Nanobody substitutions at a zeta toxin surface

The target, zeta toxin from Eubacteriales: MEKAKGEGYFIKGVFVLTSNPEINVARIKSRVAGGGHDVEKNKIISRYWKSLNNINTLLNICDILHVYDNSGDKPVRIIRKHKDELSIFPNGLWDEQRIFHIMNGEIGQP

The starting nanobody: QVQLVESGGGSVQAGGSLRLSCAASGYNLSYYNVAWFRQAPGKGDERVAVIMNIGRSINYADSVKGRFTISQDNAKNTVYLQMNSLKPEDTALYYCASGYSLSPDGPFRNWGQGTQVTVSS

Predicted structure:
Amino acid sequence: MEKAKGEGYFIKGVFVLTSNPEINVARIKSRVAGGGHDVEKNKIISRYWKSLNNINTLLNICDILHVYDNSGDKPVRIIRKHKDELSIFPNGLWDEQRIFHIMNGEIGQP
Amino acid sequence: QVQLVESGGGSVQAGGSLRLSCAASGYNLSYYNVAWFRQAPGKGDERVAVIMNIGRSINYADSVKGRFTISQDNAKNTVYLQMNSLKPEDTALYYCASGYSLSPDGPFRNWGQGTQVTVSS
Repeated sequence: MEKAKGEGYFIKGVFVLTSNPEINVARIKSRVAGGGHDVEKNKIISRYWKSLNNINTLLNICDILHVYDNSGDKPVRIIRKHKDELSIFPNGLWDEQRIFHIMNGEIGQP
Repeated sequence: QVQLVESGGGSVQAGGSLRLSCAASGYNLSYYNVAWFRQAPGKGDERVAVIMNIGRSINYADSVKGRFTISQDNAKNTVYLQMNSLKPEDTALYYCASGYSLSPDGPFRNWGQGTQVTVSS
């Protein structure tokens, strides 16, 4: 988060996630094969769950927040926040229950 | 089709109690913030109580704190308003609403038609 919130500025955020931490693992391993930086699998999975639980914090900090799922070829919005108004966009990967729990920071590694 | 239906209204003497119910159909109320509002004759709407299922909190208007209790039974898809120590100024049309919001003030998108509560002095 930028310092602008403490100075009364308007904060707009975009958060991108996947439906499964194994997608993130596979993408990082593909990037390493192409010469990118490697990360231990357990750290990828742990960071995935921590980042999902931070969505509740972002909802409180940001004046506008968009949350997208990027598991497929194109990003698909699942949450829109505009000031105090929330909208959700359930789909086959993110049903209403699953979106509800990430909004409340109630999602974690099984 | 989505619907909210209130029940449990009626007439009661001051000091009495009533329990209002707000039953939802067509959607799962446990995923929504749910509020009770009231409108007394010649007055604007007042939010009396809200369960913030988003954020896990409950809020009451100062005018009803300690006398009214909002609760939820997810198995029945119903939200209740237990009203104790009723006063004549509690006389109003009571209605429930549900919505997604980070504020207990709304917005709310689904509204019931209401149930009348009349408290005689």

The target site combines exposed hydrophobic side chains (Leu86 and Ile88 on a strand, Phe100 and Met103 on a helix) with the acidic Asp84, Glu85, Glu96 and Glu106. All three of the nanobody's binding loops, CDR1 to CDR3, touch it.

Numbering is sequential along each chain, and residues belong to the binder unless called the target's. Each mutant is made from and compared with the baseline, the best design so far. All structures and binding effects here are computed rather than measured, so they may be mistaken.

1. Q: Are Ile54→Asn and Arg56→Lys, both in CDR2, bad news for predicted binding? A: Yes, it suffers badly. In the baseline, Ile54 rests against target Leu86, Phe100 and Met103, while Arg56 touches target Phe100 and forms a salt bridge with target Glu106. The mutant cannot be placed reliably. A polar amide plausibly suits that greasy patch poorly, though either substitution could contribute.

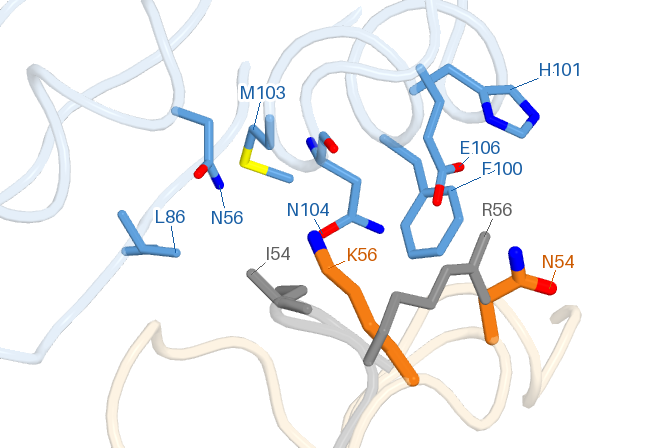
Ile54→Asn and Arg56→Lys laid onto the baseline pose near target Leu86, Phe100 and Glu106, with old side chains gray, new ones orange and target residues blue. Throughout, dashed lines are the polar contacts of just the one model drawn; the text goes by what most predictions agree on, which may be fewer bonds.

2. Q: Which way does predicted affinity move with Ile54→Phe? A: Sharply downward. No dependable pose replaces isoleucine's fit against target Leu86, Phe100 and Met103. Phenylalanine is also hydrophobic, so size and shape probably matter here too.

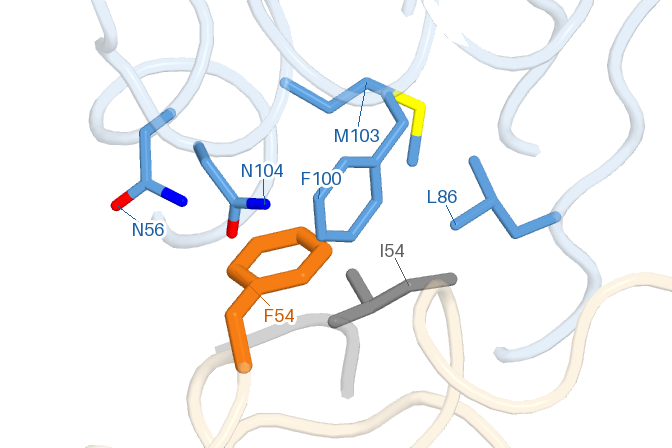
Ile54→Phe beside target Leu86, Phe100 and Met103.

3. Q: Does Tyr100→His in CDR3 make a weaker binder? A: No, a much stronger one is predicted, and it becomes the baseline. Tyrosine touches target Leu86, Ile88 and Met103 and hydrogen-bonds to target Glu96; histidine keeps only the first two contacts. The smaller ring may fit more comfortably, but the contacts alone do not explain the gain.

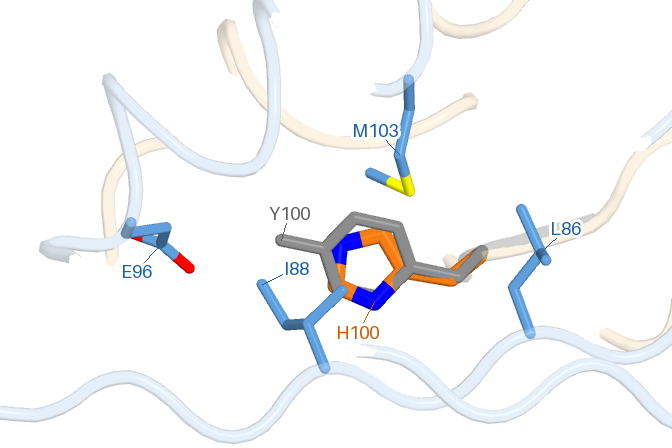
Tyr100→His among target Leu86, Ile88, Glu96 and Met103.

4. Q: Is Ser30→Arg in CDR1 bad news? A: Yes, modelled binding suffers. Serine and arginine both merely graze target Phe100. The added positive charge finds no acidic partner, and the reason for the decline is unclear.

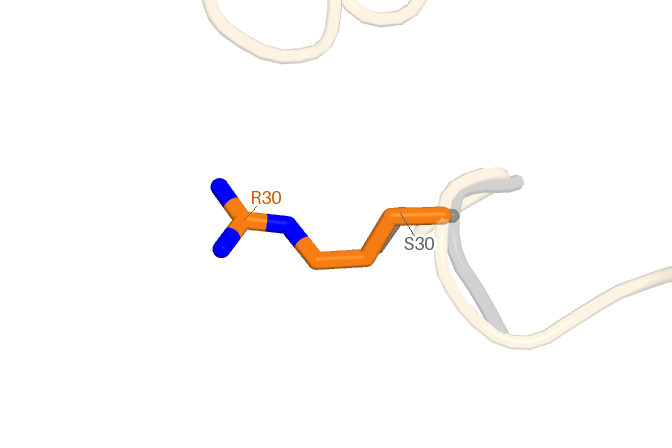
Ser30→Arg, with no target residue near enough to draw.

5. Q: Where does affinity go with Asn28→Asp in CDR1 and His100→Tyr? A: Far downward, by prediction. Position 28 makes no lasting target contact either way. Tyrosine keeps histidine's contacts with target Leu86 and Ile88 and regains the hydrogen bond to target Glu96. Mutant 3 makes tyrosine the likely culprit, despite that extra bond.

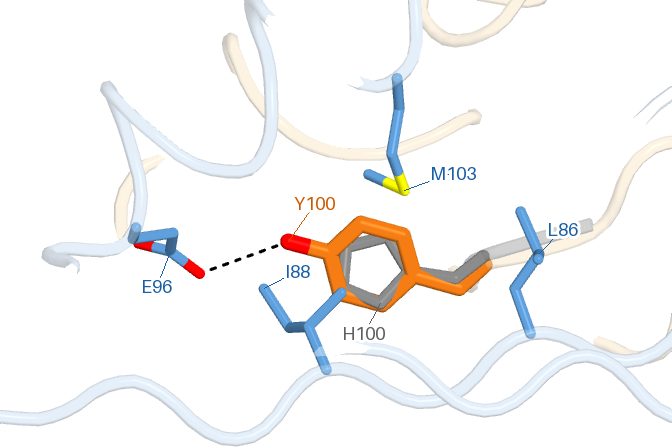
His100→Tyr beside target Leu86, Ile88 and Glu96.

6. Q: Does Ser101→Arg in CDR3 weaken the binder? A: Yes, predicted binding is much weaker. Serine only brushes target Asp84 and Leu86, yet with arginine no convincing complex emerges. There may be too little room for a long side chain, even with an acid nearby.

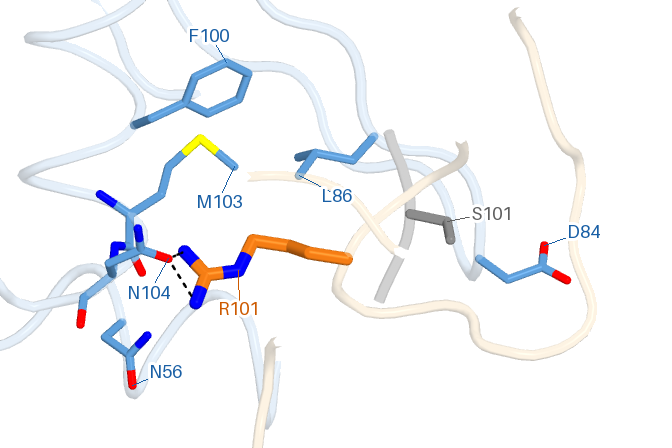
Ser101→Arg near target Asp84, Leu86, Phe100 and Met103.

7. Q: Does Arg56→Lys alone spell trouble? A: Yes, computed binding drops. Lysine preserves the salt bridge with target Glu106 but loses contact with target Phe100, whose ring probably favors arginine's flat guanidinium group. Elsewhere, Tyr31 parts from target Glu96, His100 from target Leu86, and Arg109 from target Glu85. Keeping the charge appears insufficient.

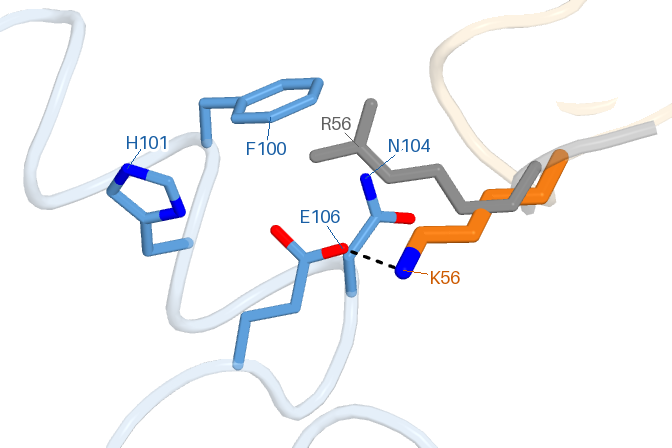
Arg56→Lys beside target Phe100 and Glu106.

8. Q: In which direction does Ile54→Val move predicted affinity? A: Steeply downward. Valine keeps isoleucine's branching and is just one carbon smaller, yet the binder's placement becomes uncertain. That carbon may be needed to fill the space between target Leu86, Phe100 and Met103.

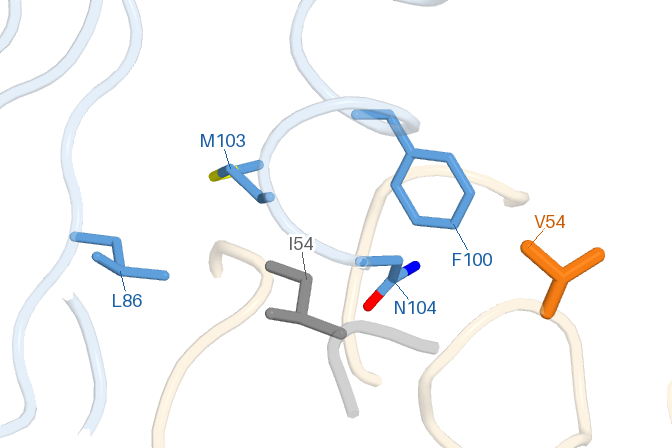
Ile54→Val laid onto the baseline pose near target Leu86, Phe100 and Met103.

9. Q: Do Arg56→Asn and His100→Glu make a weaker binder? A: Yes, far weaker in the prediction, with no reliable pose. Asparagine cannot reproduce arginine's salt bridge with target Glu106. Glutamate puts a negative charge where histidine meets target Leu86 and Ile88, within an already acidic site. Either could be responsible.

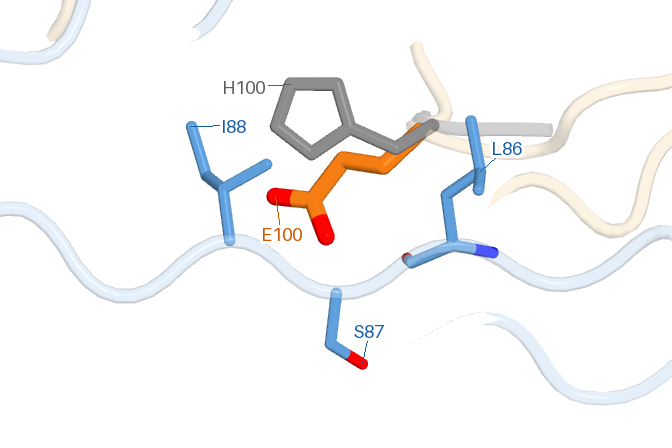
His100→Glu laid onto the baseline pose beside target Leu86, Ser87 and Ile88.

10. Q: Are Asn53→Thr and Arg56→Gln in CDR2 bad news? A: Yes, expected binding falls heavily. Both original residues lean on target Phe100; Asn53 adds a backbone hydrogen bond to target Asn104, and Arg56 pairs with target Glu106. The mutant has no trustworthy pose. Losing arginine plausibly hurts, but threonine's share is unknown.

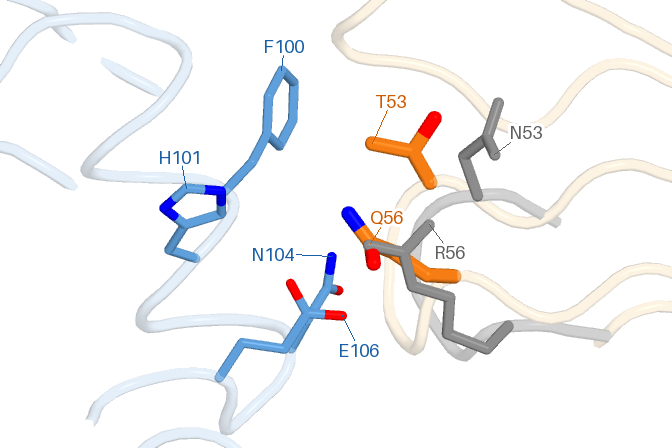
Asn53→Thr and Arg56→Gln near target Phe100, Asn104 and Glu106.

11. Q: Which way does modelled affinity go with Ser101→Ile? A: A long way down. Serine's light touch on target Asp84 and Leu86 gives way to an uncertain placement. Since a hydrophobic replacement fares as poorly as a charged one, this position probably needs something small.

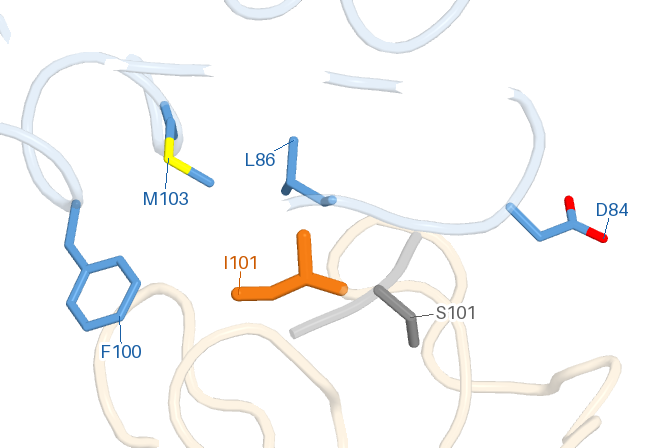
Ser101→Ile near target Asp84, Leu86 and Met103.

12. Q: Do Ser30→Pro and Tyr32→Trp in CDR1 weaken predicted binding? A: Yes, greatly, and no clear pose remains. Ser30 only skims target Phe100, while Tyr32 hydrogen-bonds to target Glu96. Proline may distort the loop, or tryptophan may be too bulky; this pair cannot tell us which.

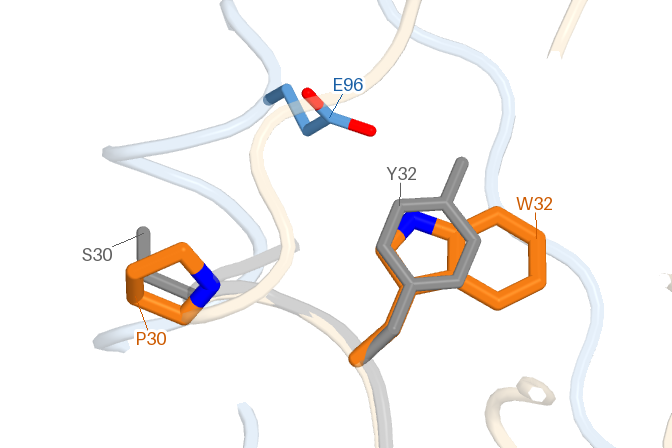
Ser30→Pro and Tyr32→Trp laid onto the baseline pose near target Glu96.

13. Q: Are His100→Arg and Phe108→Trp in CDR3 bad news? A: No, good news: predicted binding rises, and both enter the baseline. Arginine retains the contacts with target Leu86 and Ile88, adding a backbone-to-backbone hydrogen bond with that leucine and a salt bridge with target Glu96. Meanwhile, Tyr32 loses its bond to target Glu96, and Ile54 its contact with target Met103. Neither ring at position 108 steadily touches the target, but the credit cannot be divided between the substitutions.

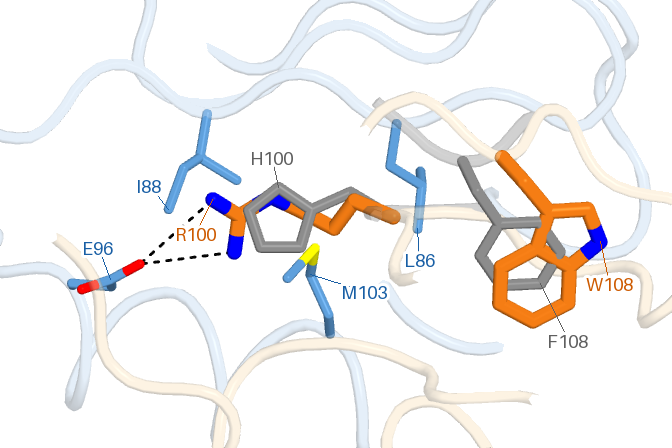
His100→Arg and Phe108→Trp with target Leu86, Ile88 and Glu96.

14. Q: Where do Leu102→Tyr and Pro107→Gly in CDR3 take computed affinity? A: Sharply downward. Leucine nestles against target Leu59, Lys81 and Leu86 and bonds backbone to backbone with target Asp84. Tyrosine gives up target Lys81 and Asp84, instead touching target Asn60 and hydrogen-bonding to the target's Met103 backbone. Glycine loses proline's contact with target Glu85 and may loosen the loop. Ser101 gains a bond to the target's Asp84 backbone, evidently too little compensation.

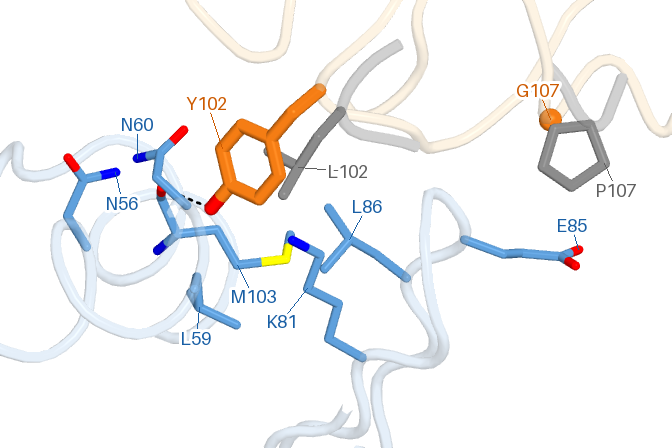
Leu102→Tyr and Pro107→Gly among target Leu59, Asn60, Lys81, Glu85 and Leu86.

15. Q: Do Tyr31→Asn in CDR1 and Ile54→Val make a weaker binder? A: Yes, a far weaker one is predicted, without a settled pose. Tyr31 lies against target Glu96, Gln97 and Phe100, and Ile54 against target Leu86 and Phe100. Valine alone is very costly in mutant 8, so we learn little about asparagine.

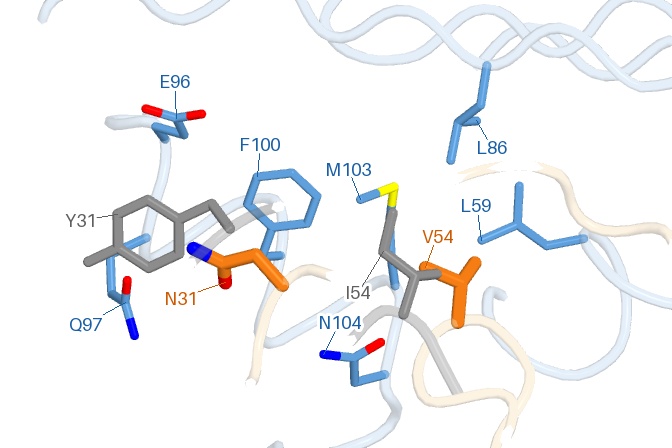
Tyr31→Asn and Ile54→Val near target Leu86, Glu96, Gln97 and Phe100.

16. Q: Do Tyr31→Leu and Leu102→His spell trouble? A: Yes, modelled binding suffers. Leu31 still reaches target Glu96 and Phe100 but misses target Gln97. His102 keeps target Leu59 and the backbone bond with target Asp84, while trading target Lys81 and Leu86 for contact and a hydrogen bond with target Asn60. Lost packing at either position may outweigh the new bond.

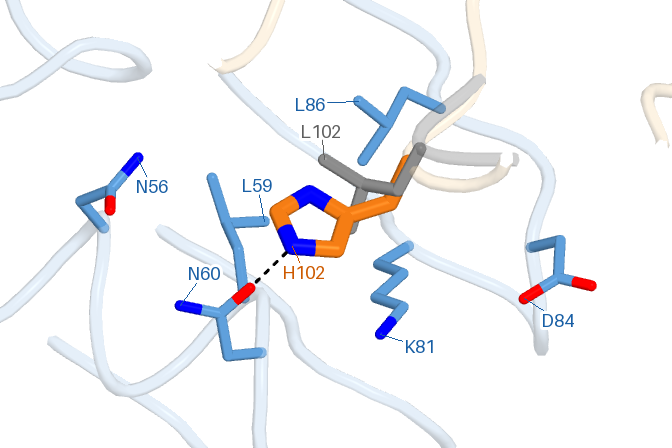
Leu102→His among target Leu59, Asn60, Lys81, Asp84 and Leu86.

17. Q: Which direction does predicted affinity take with Ile54→Thr? A: Far downward, and the pose is again uncertain. Threonine is branched like isoleucine, but smaller and polar, probably a double disadvantage against target Leu86 and Phe100.

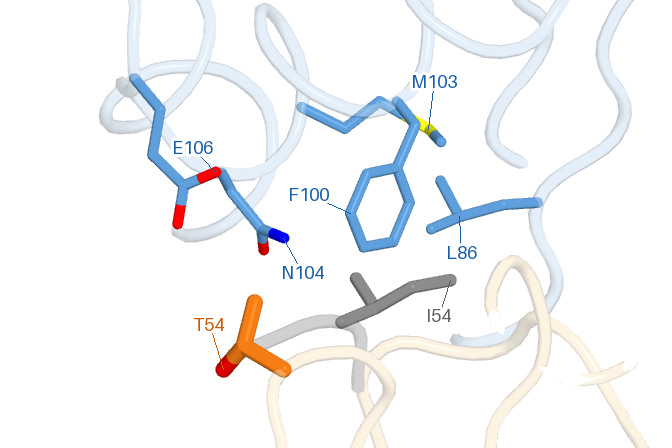
Ile54→Thr laid onto the baseline pose near target Leu86, Phe100 and Met103.

18. Q: Does Arg100→Tyr weaken the binder? A: Yes, expected binding is much weaker. Tyrosine keeps target Leu86 and Ile88 and adds target Met103, but loses the backbone bond with target Leu86 and the salt bridge with target Glu96. Tyr32 recovers its bond to that glutamate. The large ring may keep CDR3 from settling against the target strand.

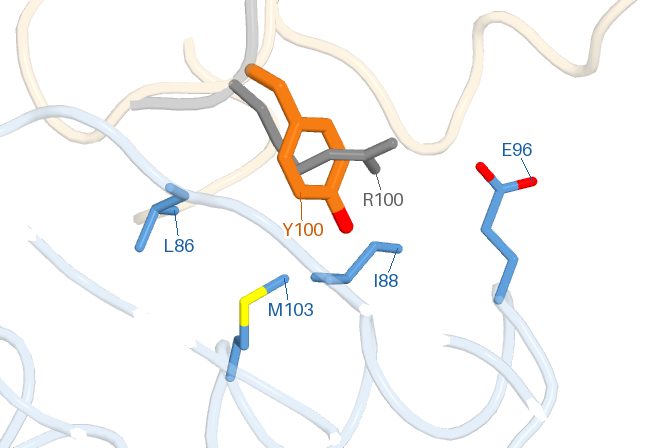
Arg100→Tyr among target Leu86, Ile88, Glu96 and Met103.

19. Q: Are Arg100→Leu and Arg109→Lys in CDR3 bad news? A: No, the news is neutral: predicted binding is about the same, and the baseline stays. Leucine keeps the packing against target Leu86 and Ile88 and the backbone bond, but lacks the salt bridge with target Glu96, which Tyr32 hydrogen-bonds to again. Lysine maintains the pairing with target Glu85. Unless the substitutions offset each other, fit seems to matter more than positive charge at position 100.

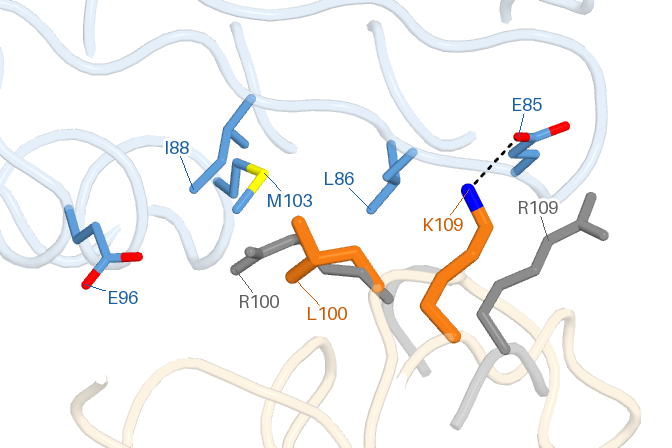
Arg100→Leu and Arg109→Lys with target Glu85, Leu86, Ile88 and Glu96.

The best design overall is mutant 13, which differs from the start by Tyr100→Arg and Phe108→Trp. It is predicted to bind far better than the start, with moderate confidence in the modelled interface.

Its sequence: QVQLVESGGGSVQAGGSLRLSCAASGYNLSYYNVAWFRQAPGKGDERVAVIMNIGRSINYADSVKGRFTISQDNAKNTVYLQMNSLKPEDTALYYCASGRSLSPDGPWRNWGQGTQVTVSS

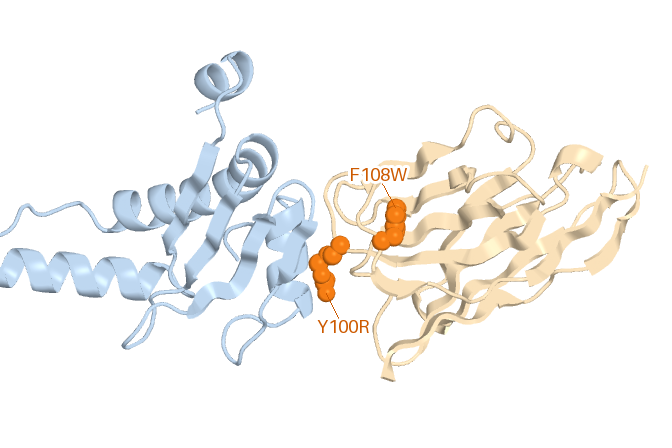
The whole final complex, with the target pale blue, the binder pale orange, and binder Arg100 and Trp108 as orange spheres.

So what does this target want? In CDR2, the predictions favor isoleucine at 54 against target Leu86 and Phe100, and arginine at 56 to engage both target Phe100 and Glu106. Asn53 and Gly55 supply backbone hydrogen bonds to target Asn104, while Tyr31 in CDR1 covers the target helix, although none of these three is tested alone.

In CDR3, they favor a residue at 100 that lies against target Leu86 and Ile88 and permits backbone pairing with the strand: arginine, or apparently leucine. They also support keeping a small serine at 101 and, less certainly, Leu102 and Pro107. At 109, either arginine or lysine can pair with target Glu85.

The predictions argue against tyrosine at 100, bulk at 101, arginine at 30, lysine at 56, and smaller, aromatic or polar replacements at 54. On this surface, they appear to reward a close fit more than an extra hydrogen bond or charge.